# Side chains at a minibinder interface with a MoaD/ThiS family protein

The target was a MoaD/ThiS family protein from a Thermoproteota archaeon.

Target sequence: MPKARAKFIGRLKEILGKEMEFETPITLRALIEGFPDEAKRLIYRKGRINVIIMINNKPIEEFGGLSAVIKENDVIDFIPPIGGG

Starting binder sequence: NPTGPLSEAQVKALLKELVAEGLARFKKKQKEFGWDEAKKKDFIARLDLGIELVEAKYERNKAAGPGGKFAPLTELRVRRWFNAYMDLLLENLQ

Nothing was measured at the bench: all structures and effects on binding were computed predictions.

## The faces of helices 2 and 3

The first mutant carried L49D in binder helix 2, where the leucine had rested against target I82. In the model, this replacement appeared to enhance binding, and the mutant displaced the starting design as the incumbent, the best design so far. D49 made no lasting target contact, and binder R46 lost its hydrogen bond to the backbone of target I82. The contacts did not explain the gain.

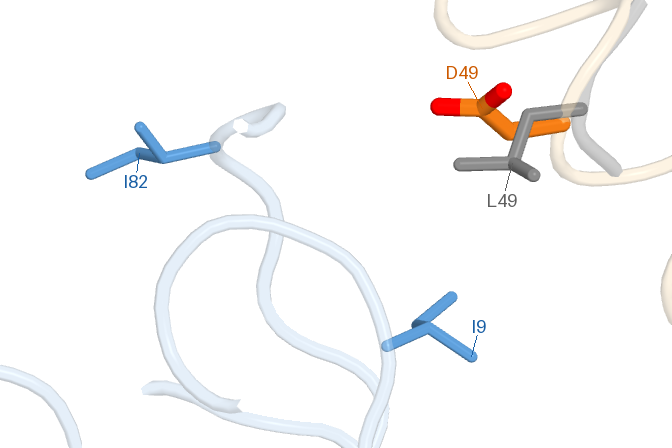
L49D, with the old side chain in gray, the new one in orange, and target I9 and I82 in blue. The close-ups each come from a single predicted structure, whose polar contacts are dashed; the text follows the consensus of the predictions, so the two can differ.

R77E reversed a charge in helix 3, where the arginine had only grazed target N57 and K58. With it, the binder was predicted to bind far less tightly than the incumbent, and R77 was kept. The mutant could not be placed reliably on the target, so the cause remained uncertain. The arginine may have mattered to the local charge balance or to the binder's own fold.

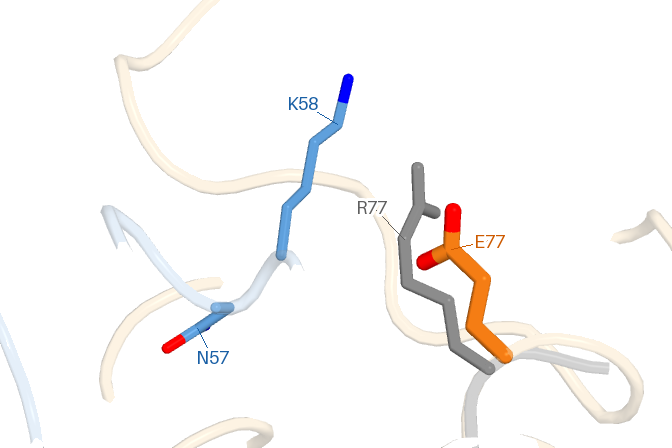
R77E beside target N57 and K58.

A56N changed a helix 2 alanine that had no persistent contact with the target. When the binder carried it, predicted affinity rose, and the replacement was carried forward. The new asparagine also lacked a steady partner on the target, so any benefit was presumably indirect.

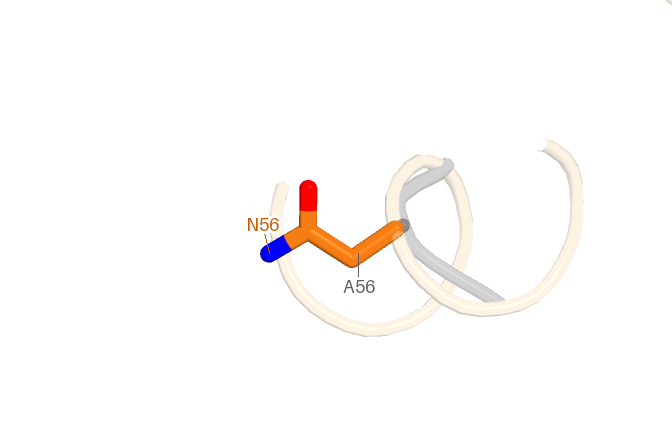
A56N, with no target residue near enough to be drawn.

L89V shortened a helix 3 side chain that lay against target P81. Once it was in the sequence, computed affinity was higher, and this mutant became the incumbent. The valine met the same proline. A more compact hydrophobic group may have fitted the rigid ring more comfortably, although the unchanged pairing gave little evidence of why.

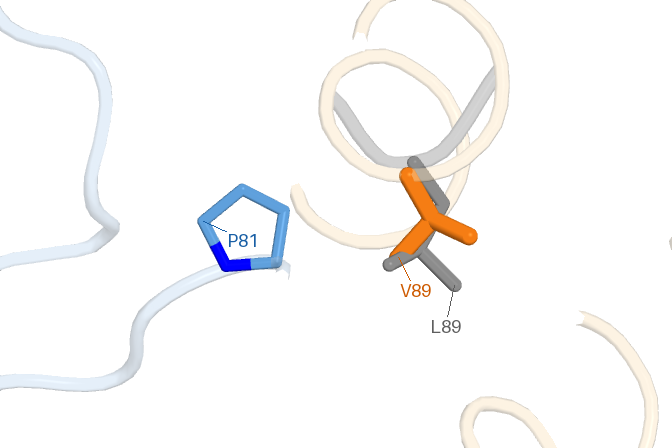
L89V next to target P81.

K57V removed a helix 2 lysine that had leaned on target N57, hydrogen-bonded to it, and formed a salt bridge with target D77. The predicted effect on target engagement was an improvement over the incumbent, and V57 was adopted. The valine still touched target N57 but made neither polar bond. Elsewhere, binder R46 settled against target P81, and binder D49 and E52 against target I9. Binder K69 lost its hydrogen bond to the backbone of target N73, and binder F70 drew away from target N57. The shorter side chain may have let helix 2 seat itself better, outweighing the loss of a salt bridge.

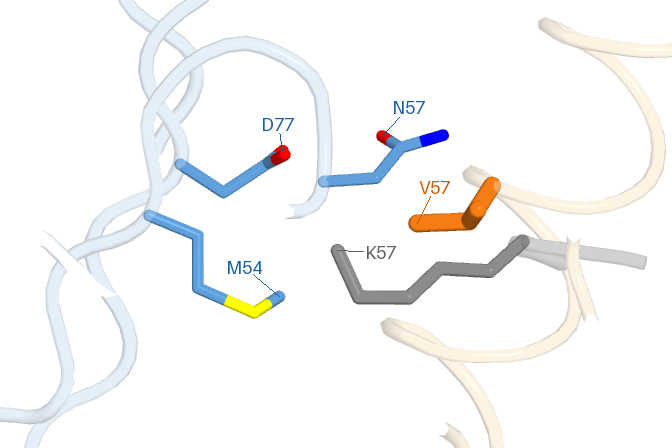
K57V among target M54, N57 and D77.

## The end of helix 3 and the connecting loop

E91A removed the glutamate near the end of helix 3 that formed a salt bridge with target R48. As modeled, the replacement appeared to leave binding essentially unaffected, and the incumbent stayed. The alanine had no regular target partner, while binder N92 gained contact with target I82. Salt bridges near the surface often contribute little because water solvates the separated charges well, and that may have applied here.

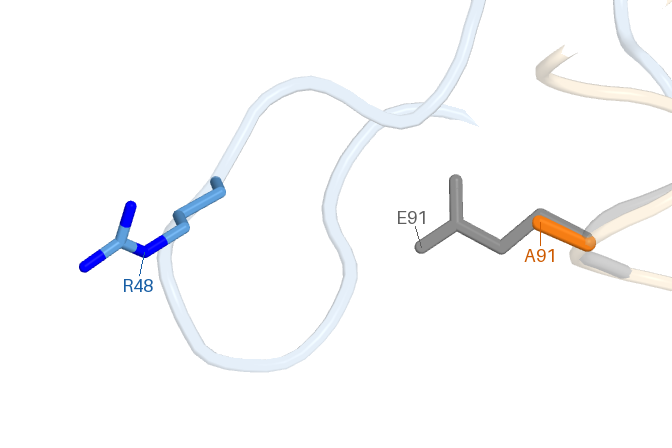
E91A beside target R48.

A71Y lay in the loop between helices 2 and 3. The alanine had nestled against target N57 and K58, with its backbone hydrogen-bonded to target N57 and to the backbone of target N56. With tyrosine, the binder was expected to bind less tightly, so A71 was retained. The hydrogen bonds survived, but packing shifted to target N56 and K58, and binder R77 came close to the similarly positive target K58. The large ring probably disturbed a snug arrangement, with charge repulsion as one possible cost.

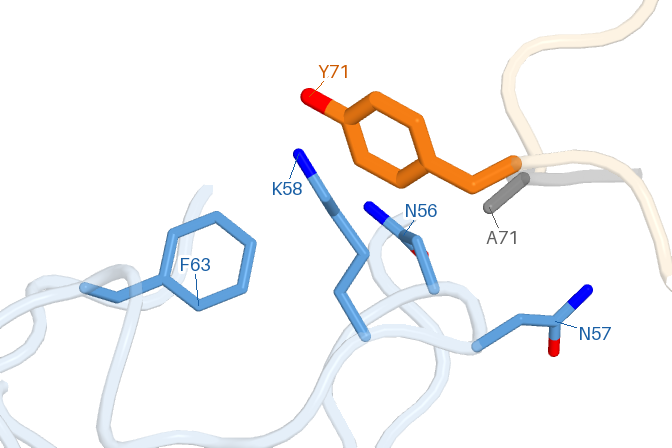
A71Y with target N56, N57, K58 and F63.

In the same loop, K69S replaced a lysine that now touched target N56, hydrogen-bonded to the backbone of target E72 and formed a salt bridge with target D74. Predicted affinity held about steady when the binder carried serine, and the mutant was not adopted. S69 merely brushed target N56, which suggested that the lysine's polar bonds had brought little net benefit.

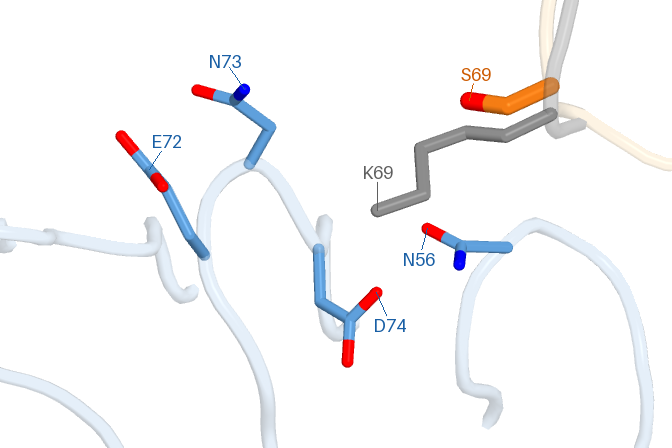
K69S near target N56, E72, N73 and D74.

E91I put a branched hydrophobic residue in place of the glutamate paired with target R48. With that replacement in the sequence, computed affinity was about unchanged, and E91 stayed. Like alanine, isoleucine found no stable target contact, and binder N92 again reached target I82. Both mutants thus pointed to a dispensable salt bridge.

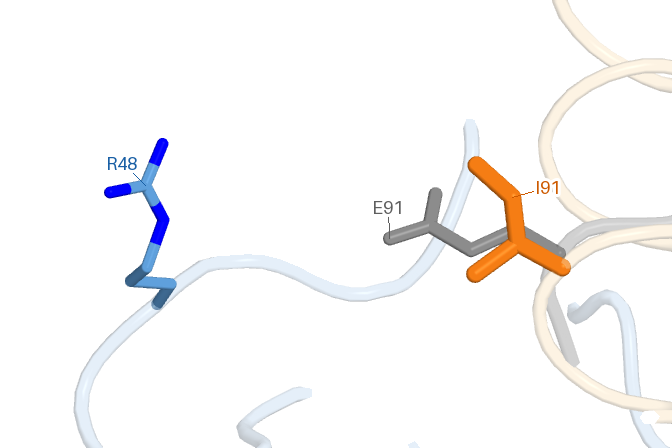
E91I beside target R48.

## Helix 2 opposite the target's strands

R60M replaced a helix 2 arginine that hydrogen-bonded to target N57, lay against target V75 and formed a salt bridge with target D77. Modeled target engagement was greatly reduced relative to the incumbent, and R60 was kept. Methionine only skimmed those residues and target K7. Binder F70 regained target N57, but binder R46 lost target P81, and binder E52 lost both its packing against target I9 and its salt bridge with target K13. Methionine offered length without the charged, hydrogen-bonding tip, which had probably helped to hold the whole helix in position.

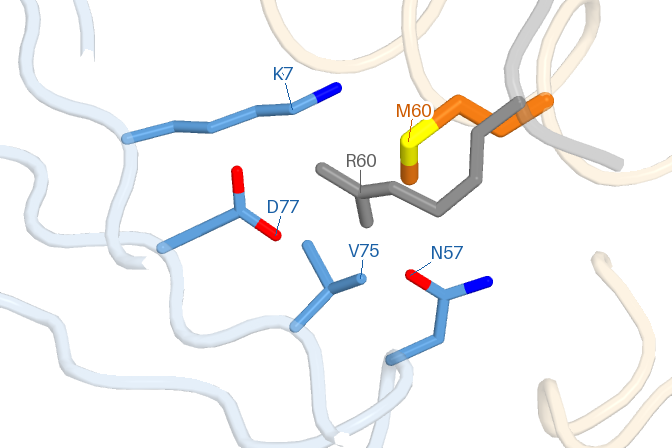
R60M among target K7, N57, V75 and D77.

N56W changed the binder's own N56, introduced earlier, which by this stage lightly touched target I9. In the model, tryptophan appeared to impair binding severely, and the asparagine remained. No trustworthy bound arrangement emerged from which to read new contacts. Since alanine and asparagine had both been accommodated, the likeliest explanation was that the bulky indole had no room between helix and target.

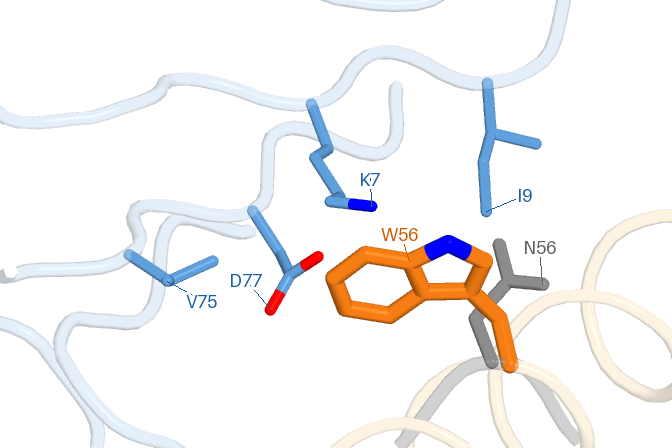
N56W laid onto the earlier design's pose, with target K7, I9, V75 and D77.

## The middle of helix 3 and the loop

A84G removed a helix 3 methyl group at the very edge of contact with target I52. With glycine, the binder was predicted to bind about as tightly, and the incumbent stood. G84 stayed marginal to target I52, while binder Y85 gained target P80 and P81, binder N92 gained target I82, and binder E91 lost its salt bridge with target R48. The added packing may have offset that loss and the usual cost of glycine in a helix.

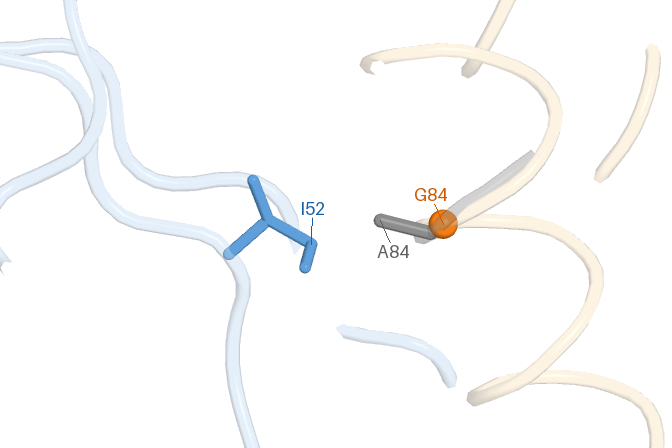
A84G next to target I52.

K69H exchanged the loop lysine, with its links to target N56, E72 and D74, for an imidazole ring. When the binder carried histidine, its expected affinity held roughly level, and K69 was retained. H69 instead rested against target N73 and hydrogen-bonded to its backbone. Together with the serine mutant, this implied that no particular partner was essential at this position.

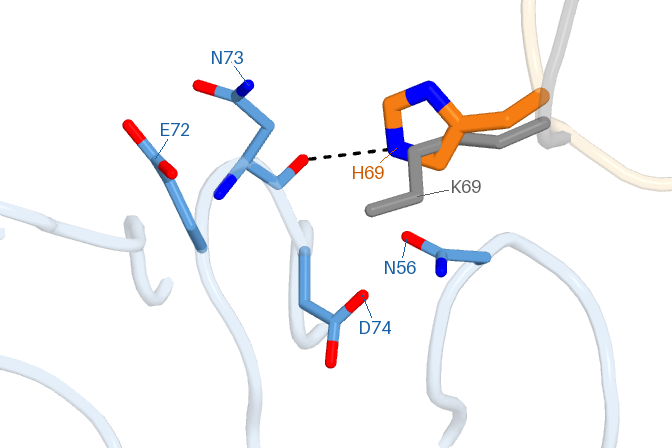
K69H near target N56, E72, N73 and D74.

A84F enlarged the helix 3 alanine that scarcely reached target I52. Once phenylalanine was present, predicted affinity was much the same, and the replacement was left out. The ring did pack against target I52, and binder N92 picked up target I82. With glycine and phenylalanine both tolerated, this position probably sat on an open rim where extra contact counted for little.

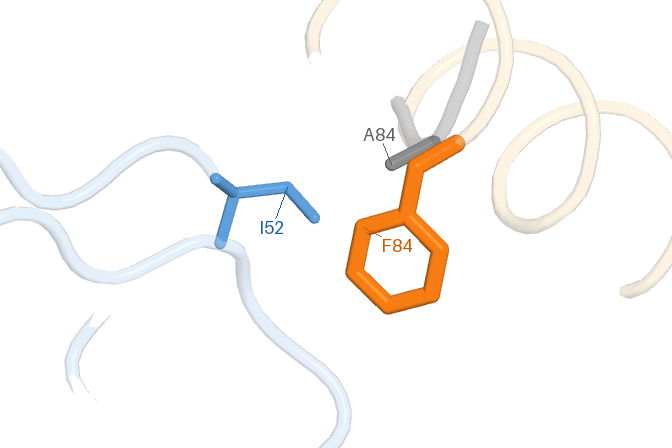
A84F next to target I52.

F70Q placed a polar amide where the loop phenylalanine had lain against target N56 and V75. Computed target engagement was comparable to that of the incumbent, which kept its place. The glutamine hydrogen-bonded to target N56 and touched target N56, N57 and V75. Around target N57, binder R77 gained packing and a hydrogen bond to the backbone, while binder V57, A71 and W81 lost their packing. These gains and losses may have roughly cancelled.

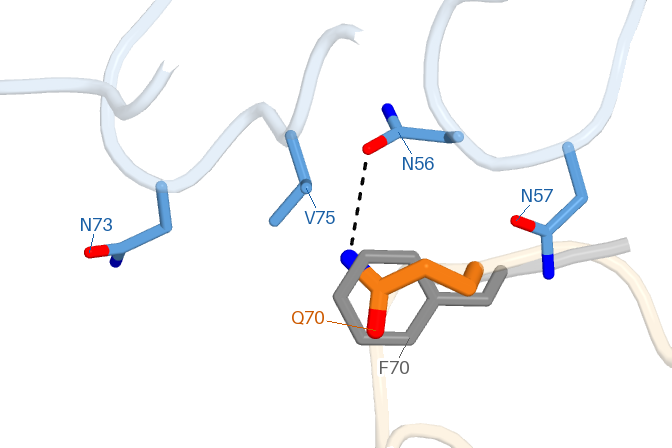
F70Q with target N56, N57, N73 and V75.

## Along helix 2 and into the loop

D42H altered an aspartate early in helix 2 that made only glancing contact with target G83. The modeled replacement appeared to make little difference to binding and was not carried forward. The histidine formed a hydrogen bond to the backbone of target P81. That bond may simply have taken the place of one to water, leaving little net gain.

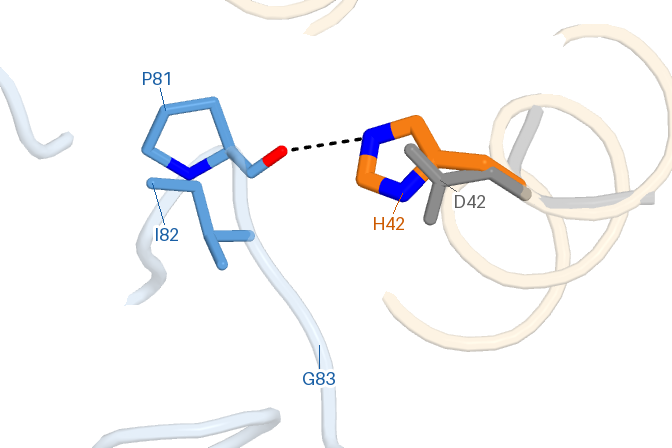
D42H beside target P81, I82 and G83.

F70Y added a hydroxyl to the loop ring that sat against target N56 and V75. With tyrosine, the binder was predicted to hold the target about as tightly, and F70 stayed. The tyrosine kept the same partners and added no hydrogen bond to the target. Phenylalanine, glutamine and tyrosine all covered this patch, suggesting that reaching it mattered more than being aromatic.

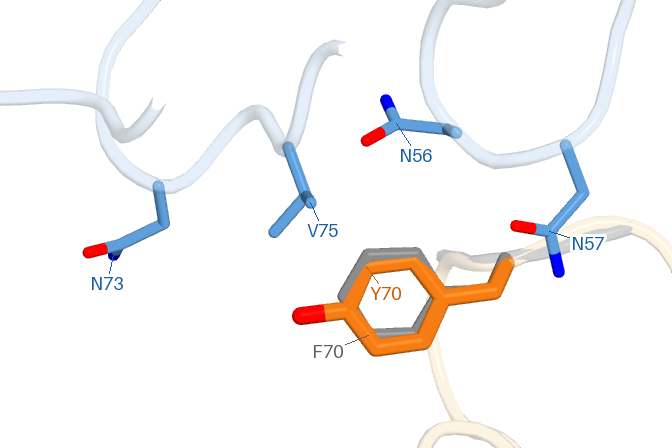
F70Y with target N56, N57, N73 and V75.

L53Y replaced a helix 2 leucine that packed against I9, M54, D77 and I79 on the target's strands. When the binder carried tyrosine, its predicted affinity rose, and this mutant became the incumbent. Y53 kept the same partners, while binder W81 left target N57 and gained target I52 and I79. The broader ring plausibly filled this largely hydrophobic surface better and steered the tryptophan toward nonpolar neighbors.

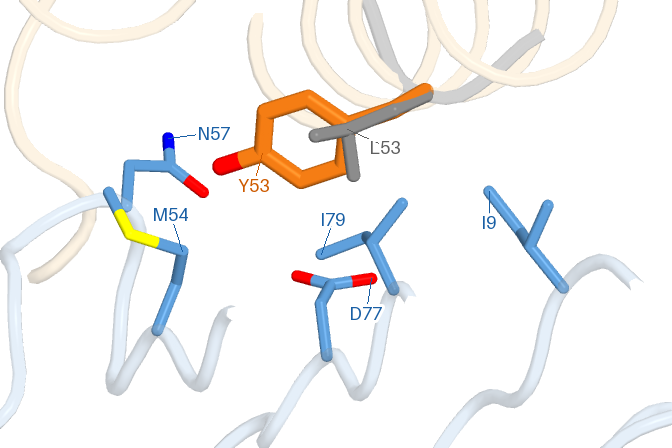
L53Y among target I9, M54, N57, D77 and I79.

K69A cut back to a methyl group the lysine that engaged target N56, E72 and D74. Once alanine was in the sequence, modeled affinity was essentially unchanged, and the incumbent was retained. A69 had only faint contact with target N56. In agreement with the serine and histidine mutants, this suggested that the flexible lysine paid about as much in lost motion and hydration as its bonds returned.

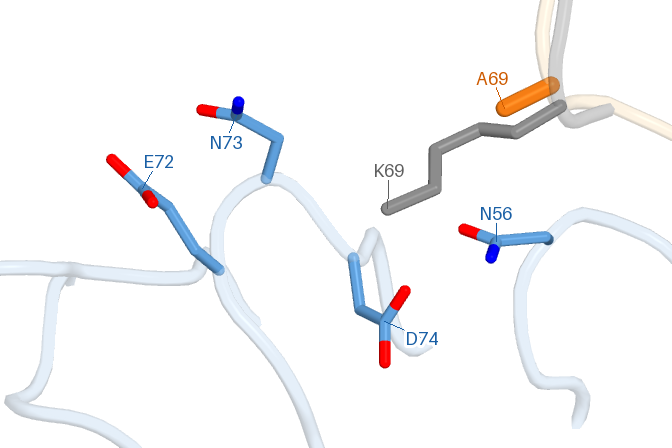
K69A near target N56, E72, N73 and D74.

## The interface as a whole

The best design carried L49D/L53Y/A56N/K57V/L89V. It was predicted to bind far better than the starting design, and its interface was modeled with confidence.

Final binder sequence: NPTGPLSEAQVKALLKELVAEGLARFKKKQKEFGWDEAKKKDFIARLDDGIEYVENVYERNKAAGPGGKFAPLTELRVRRWFNAYMDLVLENLQ

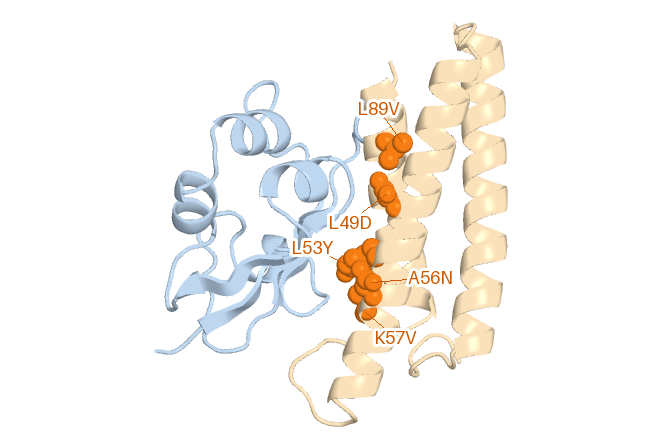
The whole final complex, with the target in pale blue, the binder in pale orange, and side chains that differ from the start as orange spheres.

The predictions favored a binder that covered the hydrophobic strand residues I9, I52, M54 and I79 of the target with aromatic side chains, here Y53, W81 and Y85. Beside them, aliphatic binder L88 and V89 met target P81, and binder R46 and N92 flanked target P81 and I82. Tyrosine was preferred to leucine at position 53, and valine to leucine at 89. The other residues in this group were never varied, so their roles rested on modeled contacts alone.

The polar anchor appeared to be binder R60, paired with target D77 and N57. Nearby, the predictions favored compact valine over lysine at binder position 57, arginine over glutamate at 77, and a small alanine at 71, where the loop backbone bonded to the target. They also preferred aspartate at binder position 49 and asparagine at 56, for reasons the contacts left open. Binder positions 42, 69, 70, 84 and 91 tolerated every replacement tried, without a clear gain from any.

The changes to avoid, on these predictions, were bulky rings at binder positions 56 and 71, loss of the charged tip at 60, and charge reversal at 77. Salt bridges had to be judged individually: those of binder K57, K69 and E91 could each be given up with no predicted loss of affinity, whereas exchanging R60 for methionine carried a large predicted cost.